# Substitutions in a minibinder against an archaeal SpoU-type methyltransferase

Target, an archaeal tRNA/rRNA methyltransferase SpoU-type domain-containing protein: MYRCWFQQENEELDRWIHYSICSEASRLEANPVGNRLDISLPEYPLEIVFVLVKPAFSGNIGAVCRGMLNFGFDKLRIIGHDGEWDEETRKRAKHAQSVLDNAELFDDWESCMNDVSMVIGTSGKRELGTKIQFRHFLTPNELIDNFEGLNGRVAIVFGPEGMGLLQDELRQCDLLLTIPSWEGYPILNLSHAVTVVAYSMHTKITEMEEEKPMMNADQRRTMRDVAARIAQSLPLHESKKRGAEEQLIRTLMRSGPDEFEAHRLLGILTDAANALEIVQRNDN

Starting binder, 93 residues: GKEEKIEKLEKKAKEFMKEKGFKNPNIGLIIIIILIIVRQAAGKEIKDKFKKKANDKFKDDFDFDFSDFFKDGLKDDDVDDLYDDLFGDDDDS

Modelled complex:
């Protein structure tokens, strides 16, 4: 009886000490594991827009939003989705609900890409295709180096689970991106692929010091158009002209021109296209 | 082979542009590639006219002369090989 009362008091004191210690730790740590702090998103020189094409599983969209926001990105575009988010998608987004709510929805590629300076398609290393299409892929680090010292809007585009981006979609991209993974298990889940890219962009963008405008969206479209004119005028078999166009576009876009450089390059490219087209007509 | 020739051209172009004080040496490489395209598709005479016009425009905008690079860096015989390296089917499949 005497020992039982003494033990009971000690157990209650231990509980109070534990509660006091836990309460003190909670006050010193503003719940950093579970909660998003109420601070402004970073203002990076590059505005990265993540684009999902016909995502097959709504839950992955929620995980994508979470992965994006972990690295300070909140600009999501989706092609071919009605924007009706089910409970599972919302649950998986966690504290990134605003990314879902503010996501821009598009019916087609052209409207989605209308206002961007660069369109970057993602592809697996093991996708089959023409040699030209897969000749040169950028890693995330190489991609950031391509835009060093520039500002502008860049779209990074991810295809649906399983299939990825289609050949016609890859052709509409300006540059191609691959994530170097282990060859024994190379295919990443969609949300993991987005998160790896977001991490890579975040680490490099925070170190950028000097900013010049990228080519604008009209210059991007004109550069692609003049490249097509040049490729059509080359003395190549018709079956090779599409590949030549794609290679020329990849080469031009990989040069990373600013707005002034792009303006001057377009002048030179237009003069070349005009000269080649005249020669083609006169050979008739 | 072909990849080694492209790397040598890229290195020479970047060194030349850096020596002339350009921040973005890739622009010089692009202009060289455009000149190769015109040479191969339209012939030497049209390439020489285009080269003069392009060089004059480039000098006004960037304050240097591309002619020195071609005099020291590329021979006409190498242009055909570089065109094939840039636009040829590397795997021949």
């Amino acid at each position: 009886m005497y020992r039982c009362w003494f033990q009971q008091e000690n157990e209650e004191l231990d509980r109070w000490i534990h509660y006091s210690i836990c309460s003190e730790a909670s006050r010193l740590e503003a719940n950093p594991v579970g909660n998003r702090l109420d601070i402004s998103l970073p203002e990076y020189p590059l505005e990265i827009v993540f684009v999902l094409v016909k995502p097959a599983f709504s839950g992955n969209i929620g995980a994508v939003c979470r992965g994006m926001l972990n690295f300070g990105f909140d600009k999501l575009r989706i092609i071919g989705h009605d924007g009706e988010w089910d409970e599972e998608t919302r649950k998986r987004a966690k504290h990134a609900q605003s990314v879902l709510d503010n996501a821009e929805l598009f019916d087609d590629w052209e409207s989605c890409m209308n206002d961007v300076s660069m369109v970057i398609g993602t592809s697996g290393k093991r996708e089959l295709g023409t040699k030209i299409q897969f000749r040169h892929f950028l890693t995330p680090n190489e991609l950031i180096d391509n835009f060093e010292g520039l500002n502008g809007r860049v779209a990074i585009v991810f295809g649906p689970e399983g299939m990825g981006l289609l050949q016609d979609e890859l052709r509409q991209c300006d540059l191609l991106l691959t994530i170097p993974s282990w060859e024994g298990y190379p295919i990443l889940n969609l949300s993991h692929a987005v998160t790896v890219v977001a991490y890579s962009m975040h680490t490099k963008i925070t170190e950028m010091e000097e900013e010049k405008p990228m080519m604008n969206a009209d210059q991007r479209r004109t550069m692609r158009d003049v490249a097509a004119r040049i490729a059509q005028s080359l003395p190549l078999h018709e079956s090779k002209k599409r590949g030549a166009e794609e290679q020329l576009i990849r080469t031009l876009m990989r040069s990373g021109p600013d707005e002034f450089e792009a303006h001057r390059l377009l002048g030179i490219l237009t003069d070349a296209a005009n000269a080649l087209e005249i020669v083609q007509r006169n050979d008739n | 082979g072909k990849e080694e020739k492209i790397e040598k051209l890229e290195k020479k172009a970047k060194e030349f542009m850096k020596e002339k004080g350009f921040k973005n040496p890739n622009i010089g490489l692009i202009i060289i590639i455009i000149l190769i395209i015109v040479r191969q598709a339209a012939g030497k005479e049209i390439k020489d006219k285009f080269k003069k016009k392009a060089n004059d425009k480039f000098k006004d905008d960037f304050d240097f002369d591309f002619s020195d690079f071609f005099k020291d860096g590329l021979k006409d015989d190498d242009v055909d090989d570089l065109y094939d390296d840039l636009f040829g089917d590397d795997d021949d499949s």

The site was largely helical, with hydrophobic target residues (L248, L252, L265, I268, L269) bordered by charged ones (E261, R264, D271). The binder laid its second helix along the hydrophobic stretch, while its third formed salt bridges to R264 and D271. All structures and outcomes here were computed, not measured. Each round was compared with the baseline, the best design up to that point.

## Round 1: Position 50

The first substitution was F to V at position 50, in binder helix 3, where phenylalanine rested against the target's D271 and A272. It strengthened the predicted association and became the baseline.

Valine only grazed these residues, but the binder's A54 and F58 gained contact with the target's I268. Removing the ring probably let the helix settle closer.

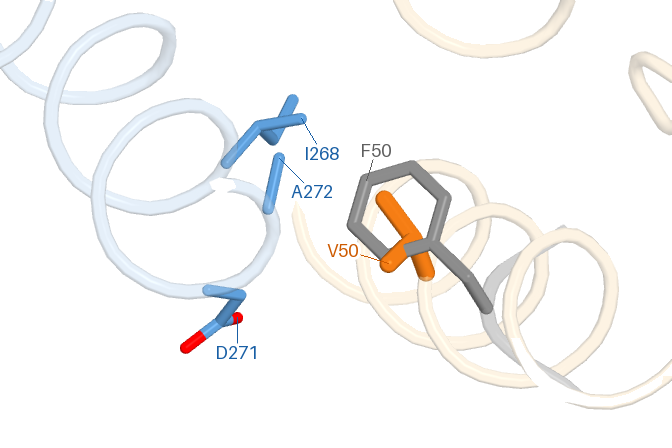
F to V at position 50, with the old side chain gray, the new one orange and the target's I268, D271 and A272 blue. Each close-up shows one of several predicted models, with close polar atoms joined by dashes; only those that persist from model to model count as bonds in the text.

## Round 2: Positions 7 and 57

This round paired E to S at position 7, which had no lasting target contact, with K to A at position 57, which lay against the target's G267 and I268. Predicted binding was superior, and both were kept.

S7 also stayed clear, while A57 brushed the target's R264 and I268. Losing a long, positive side chain near R264 may have helped, though neither substitution was tested alone.

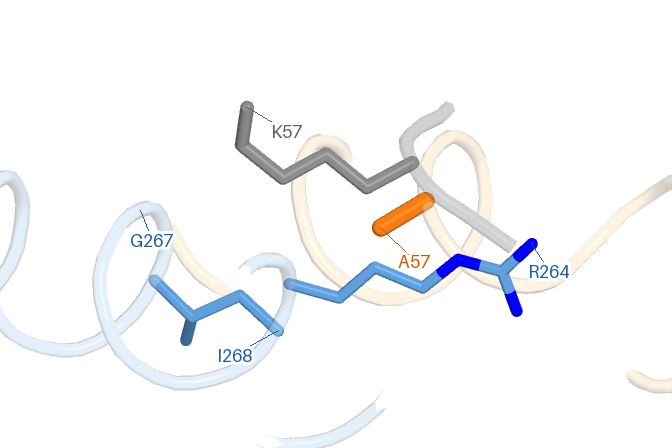
K to A at position 57, beside the target's R264, G267 and I268.

## Round 3: Positions 34 and 37

Binder helix 2 received I to W at position 34 and I to V at position 37. I34 had pressed on the target's L269, and I37 had skimmed I230, L234 and L248. The pair greatly weakened predicted binding and was discarded.

W34 reached the target's I230, L248, L252 and L269, while V37 only grazed L234. The binder's I31 lost the target's I268, suggesting that tryptophan might have wedged the helices apart, although the shorter valine could also have contributed.

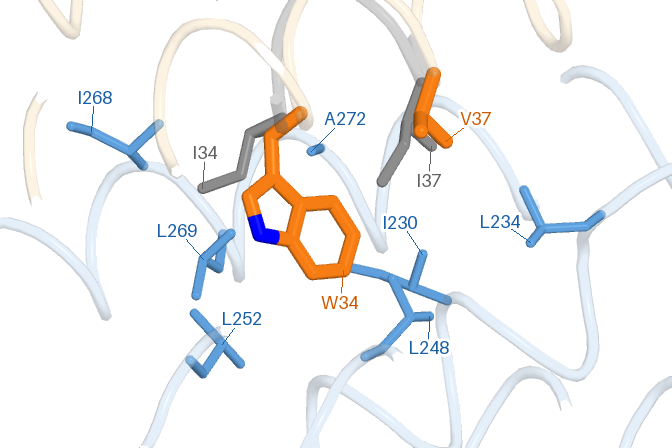
I to W at position 34 and I to V at position 37, among target residues including I230, L248, L252 and L269.

## Round 4: Position 87

Next came F to Y at position 87, in binder helix 5, where the ring met the target's L234 and A244. This left predicted binding about as it was, so the baseline stood.

Tyrosine kept both contacts and added the target's L236. The shared aromatic ring apparently mattered more than the hydroxyl.

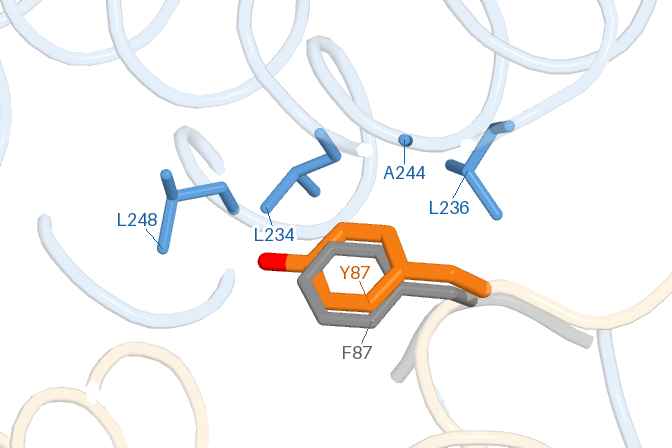
F to Y at position 87, near the target's L234, L236, A244 and L248.

## Round 5: Positions 34 and 86

I to V at position 34 accompanied L to M at position 86. I34 sat on the target's L269, and L86 lightly touched R135, Q247 and T251. The predicted association hardly changed, and neither was kept.

V34 still met L269, and M86 brushed the target's I132 and Q247. Both substitutions preserved hydrophobic character at similar size, which probably explained the tolerance.

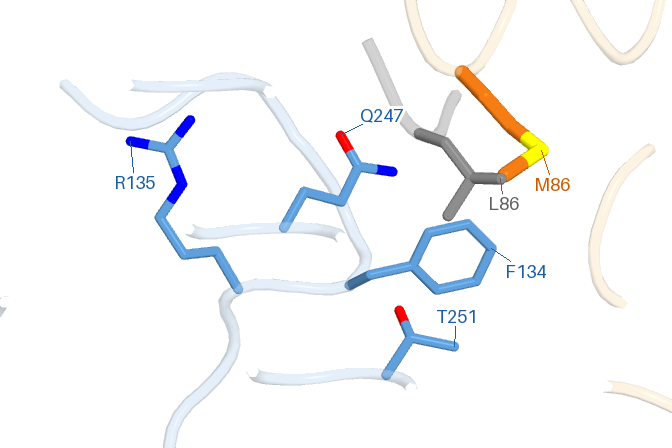
L to M at position 86, near the target's F134, R135, Q247 and T251.

## Round 6: Position 50

V to I at position 50 lengthened a side chain that now rested on the target's A272. The variant's modelled binding surpassed the baseline's, and it took over.

Isoleucine leaned on the target's D271. Since it beat valine, which had beaten phenylalanine, this spot seemed to suit a medium, branched side chain with some reach but no ring.

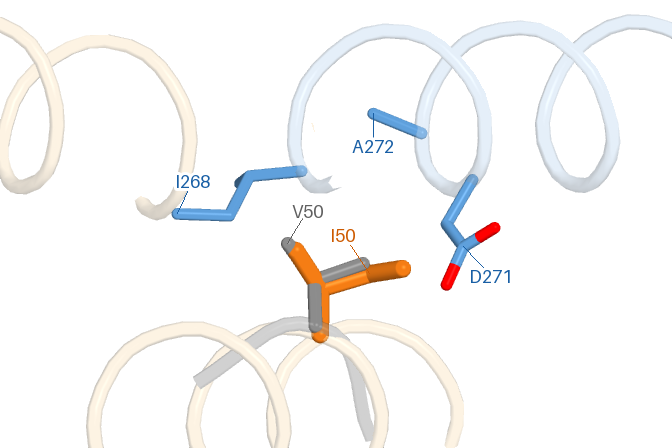
V to I at position 50, beside the target's I268, D271 and A272.

## Round 7: Positions 27 and 29

Binder helix 2 received I to K at position 27 and L to F at position 29. I27 had lain against the target's P257, E261 and L265, while L29 had no consistent contact. Together they strengthened predicted binding and were carried forward.

The pose shifted. K27 formed a salt bridge with the target's E261 and hydrogen bonds to the backbone of S255 and G256, and F29 met T251. Lysine's amine plausibly suited the carboxylate and backbone carbonyls at this helix end, but the gain belonged to the pair.

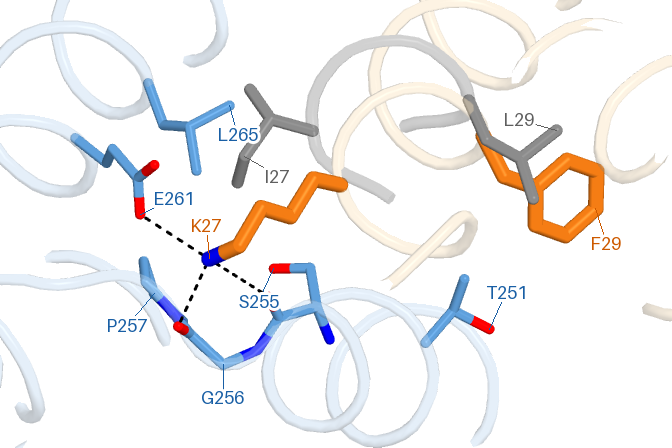
I to K at position 27 and L to F at position 29, with target residues including T251, S255, G256 and E261.

## Round 8: Position 6

I to V at position 6 shortened a residue in binder helix 1 that just reached the target's R135. This sharply reduced predicted binding, and the baseline stayed.

The variant could not be placed reliably on the target. So faint a contact did not explain the loss; I6 may instead have supported the binder's fold.

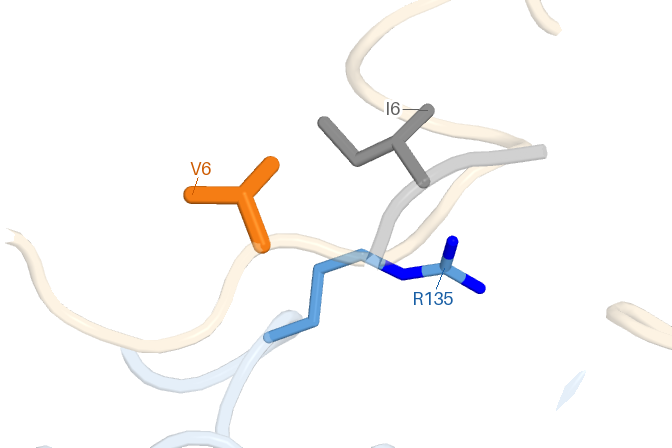
I to V at position 6 near the target's R135, with the variant laid onto the earlier design's pose.

## Round 9: Positions 30 and 42

I to F at position 30 came with A to V at position 42. I30 nestled against the target's T251, L252 and L265, while A42 grazed V279. The predicted association became far weaker, and both were dropped.

In a shifted pose, F30 kept L265 but otherwise met the target's S255, P257 and E261, and V42 pressed on V279. The binder's K14 also approached the target's like-charged R254. The ring may have been too bulky, though its effect was not isolated.

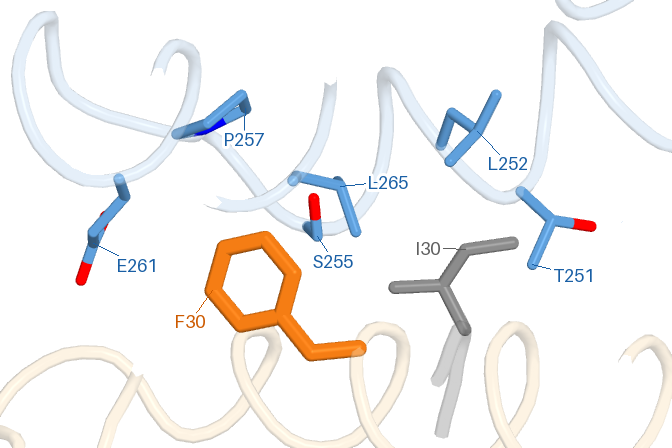
I to F at position 30, among target residues including T251, L252, S255 and L265.

## Round 10: Position 30

I to M at position 30 changed only the residue facing the target's T251, L252 and L265. Predicted binding was markedly inferior, so the baseline remained.

Methionine kept L252 and L265 but lost T251. Farther along the helix, the binder's I37 and V38 lost the target's L276 and A272, respectively. Like phenylalanine, methionine reaches farther than isoleucine and may have disturbed the helix's seating.

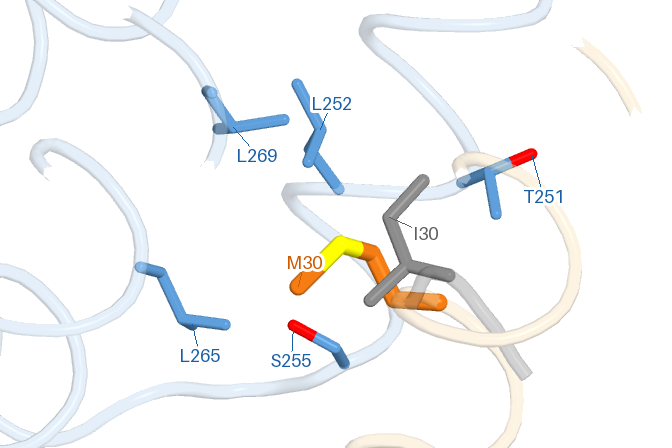
I to M at position 30, near the target's T251, L252, S255, L265 and L269.

## Round 11: Positions 30 and 61

I to A at position 30 was combined with D to Q at position 61. I30 touched the target's T251, L252 and L265, and D61 formed a salt bridge with R264. The pair strengthened predicted binding and became the baseline.

A30 retained only L252, but the pose shifted, bringing the binder's I34 onto the target's I268 and its I37 onto L248. Q61 hydrogen-bonded to R264 and lay against the target's E261. Alanine may have let the helix sit deeper, and glutamine removed a negative charge near E261; either could have contributed.

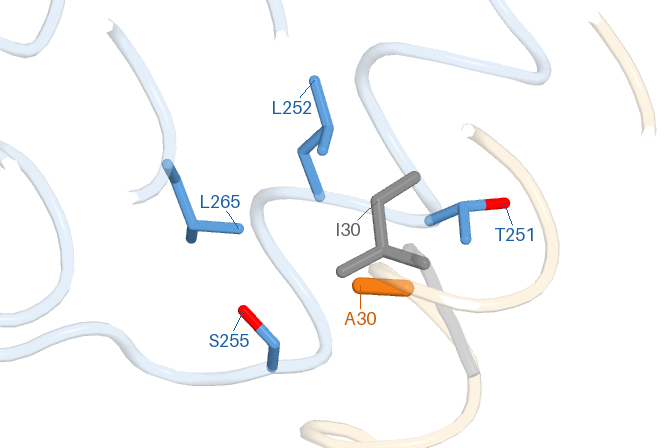
I to A at position 30, facing the target's T251, L252, S255 and L265.

## Round 12: Positions 83 and 91

Y to F at position 83 accompanied D to S at position 91. Y83 skimmed the target's L234, and D91 had no lasting contact. These substitutions reduced predicted binding and were not kept.

F83 settled against the target's L234, P235 and L236, while S91 remained free. However, the pose shifted, and the binder's I34 and V38 lost the target's I268 and A272, respectively. Contact at the edge seemed to come at the center's expense.

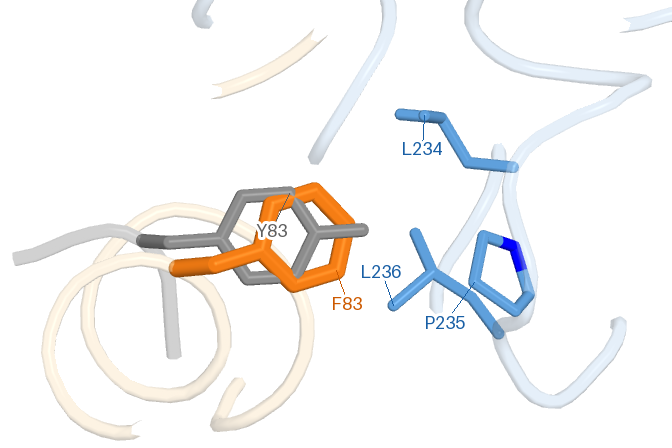
Y to F at position 83, beside the target's L234, P235 and L236.

## Round 13: Position 86

L to K at position 86 replaced a leucine that now rested on the target's Q247. It weakened the predicted association, and the baseline held.

Lysine found no stable partner, and as the pose shifted, the binder's K27 lost its hydrogen bonds to the target backbone. Methionine had been tolerated here in round 5, so charge was the likelier problem, perhaps because the target's R135 lay nearby.

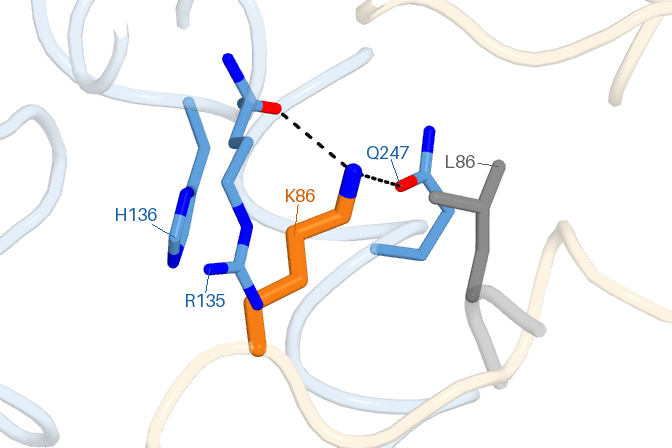
L to K at position 86 near the target's R135, H136 and Q247, with the old binder laid onto the new pose.

## Round 14: Positions 38 and 90

V to D at position 38 was paired with D to P at position 90. V38 sat on the target's A272, and D90, in the binder's tail, grazed K240. Predicted binding was far inferior, and both were discarded.

D38 made no lasting contact, and P90 brushed the target's K131. The pose shifted, pulling the binder's I50 and A54 off their target partners. A carboxylate facing a nonpolar patch near the target's D271 was the likelier cause, though proline could not be excluded.

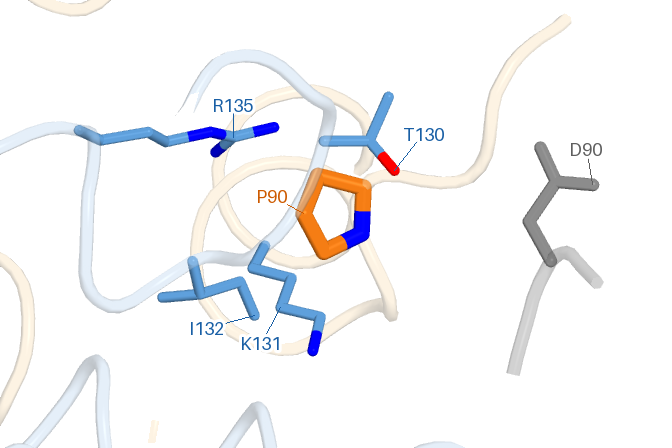
D to P at position 90 near the target's T130, K131, I132 and R135, with the old binder laid onto the new pose.

## The best design and what the target favored

The round 11 design was best overall, with a confidently modelled interface and far better predicted binding than the start. It carried the new residues S7, K27, F29, A30, I50, A57 and Q61.

Its sequence: GKEEKISKLEKKAKEFMKEKGFKNPNKGFAIIIILIIVRQAAGKEIKDKIKKKANDAFKDQFDFDFSDFFKDGLKDDDVDDLYDDLFGDDDDS

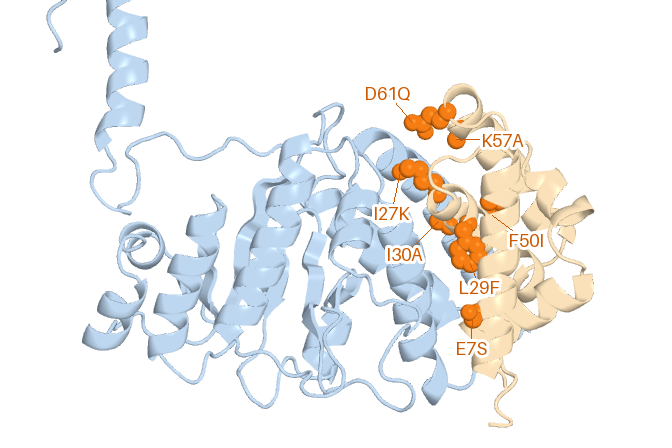
The final complex, with the target pale blue, the binder pale orange and side chains differing from the start as orange spheres.

The predictions favored a closely seated, hydrophobic helix 2, with the binder's A30, I34, I37 and V38 meeting the target's L252, L269, L248 and A272, respectively. On helix 3, they favored isoleucine at position 50 and small residues at 54 and 57, alongside F58 against the target's L265 and I268. Helix 5 was best served by an uncharged, hydrophobic residue at 86 and an aromatic ring at 87.

Around this core, the favored design placed the binder's K27 at the target's E261 and neighboring backbone, F29 on T251, Q61 at R264 and K53 at D271.

The predictions argued against longer side chains at binder position 30, lysine at 86 and shortening I6. Less certainly, because they came in pairs, they disfavored tryptophan at 34, aspartate at 38 and phenylalanine at 83. Extra contacts at one position were a poor guide when the rest of the binder lost its fit.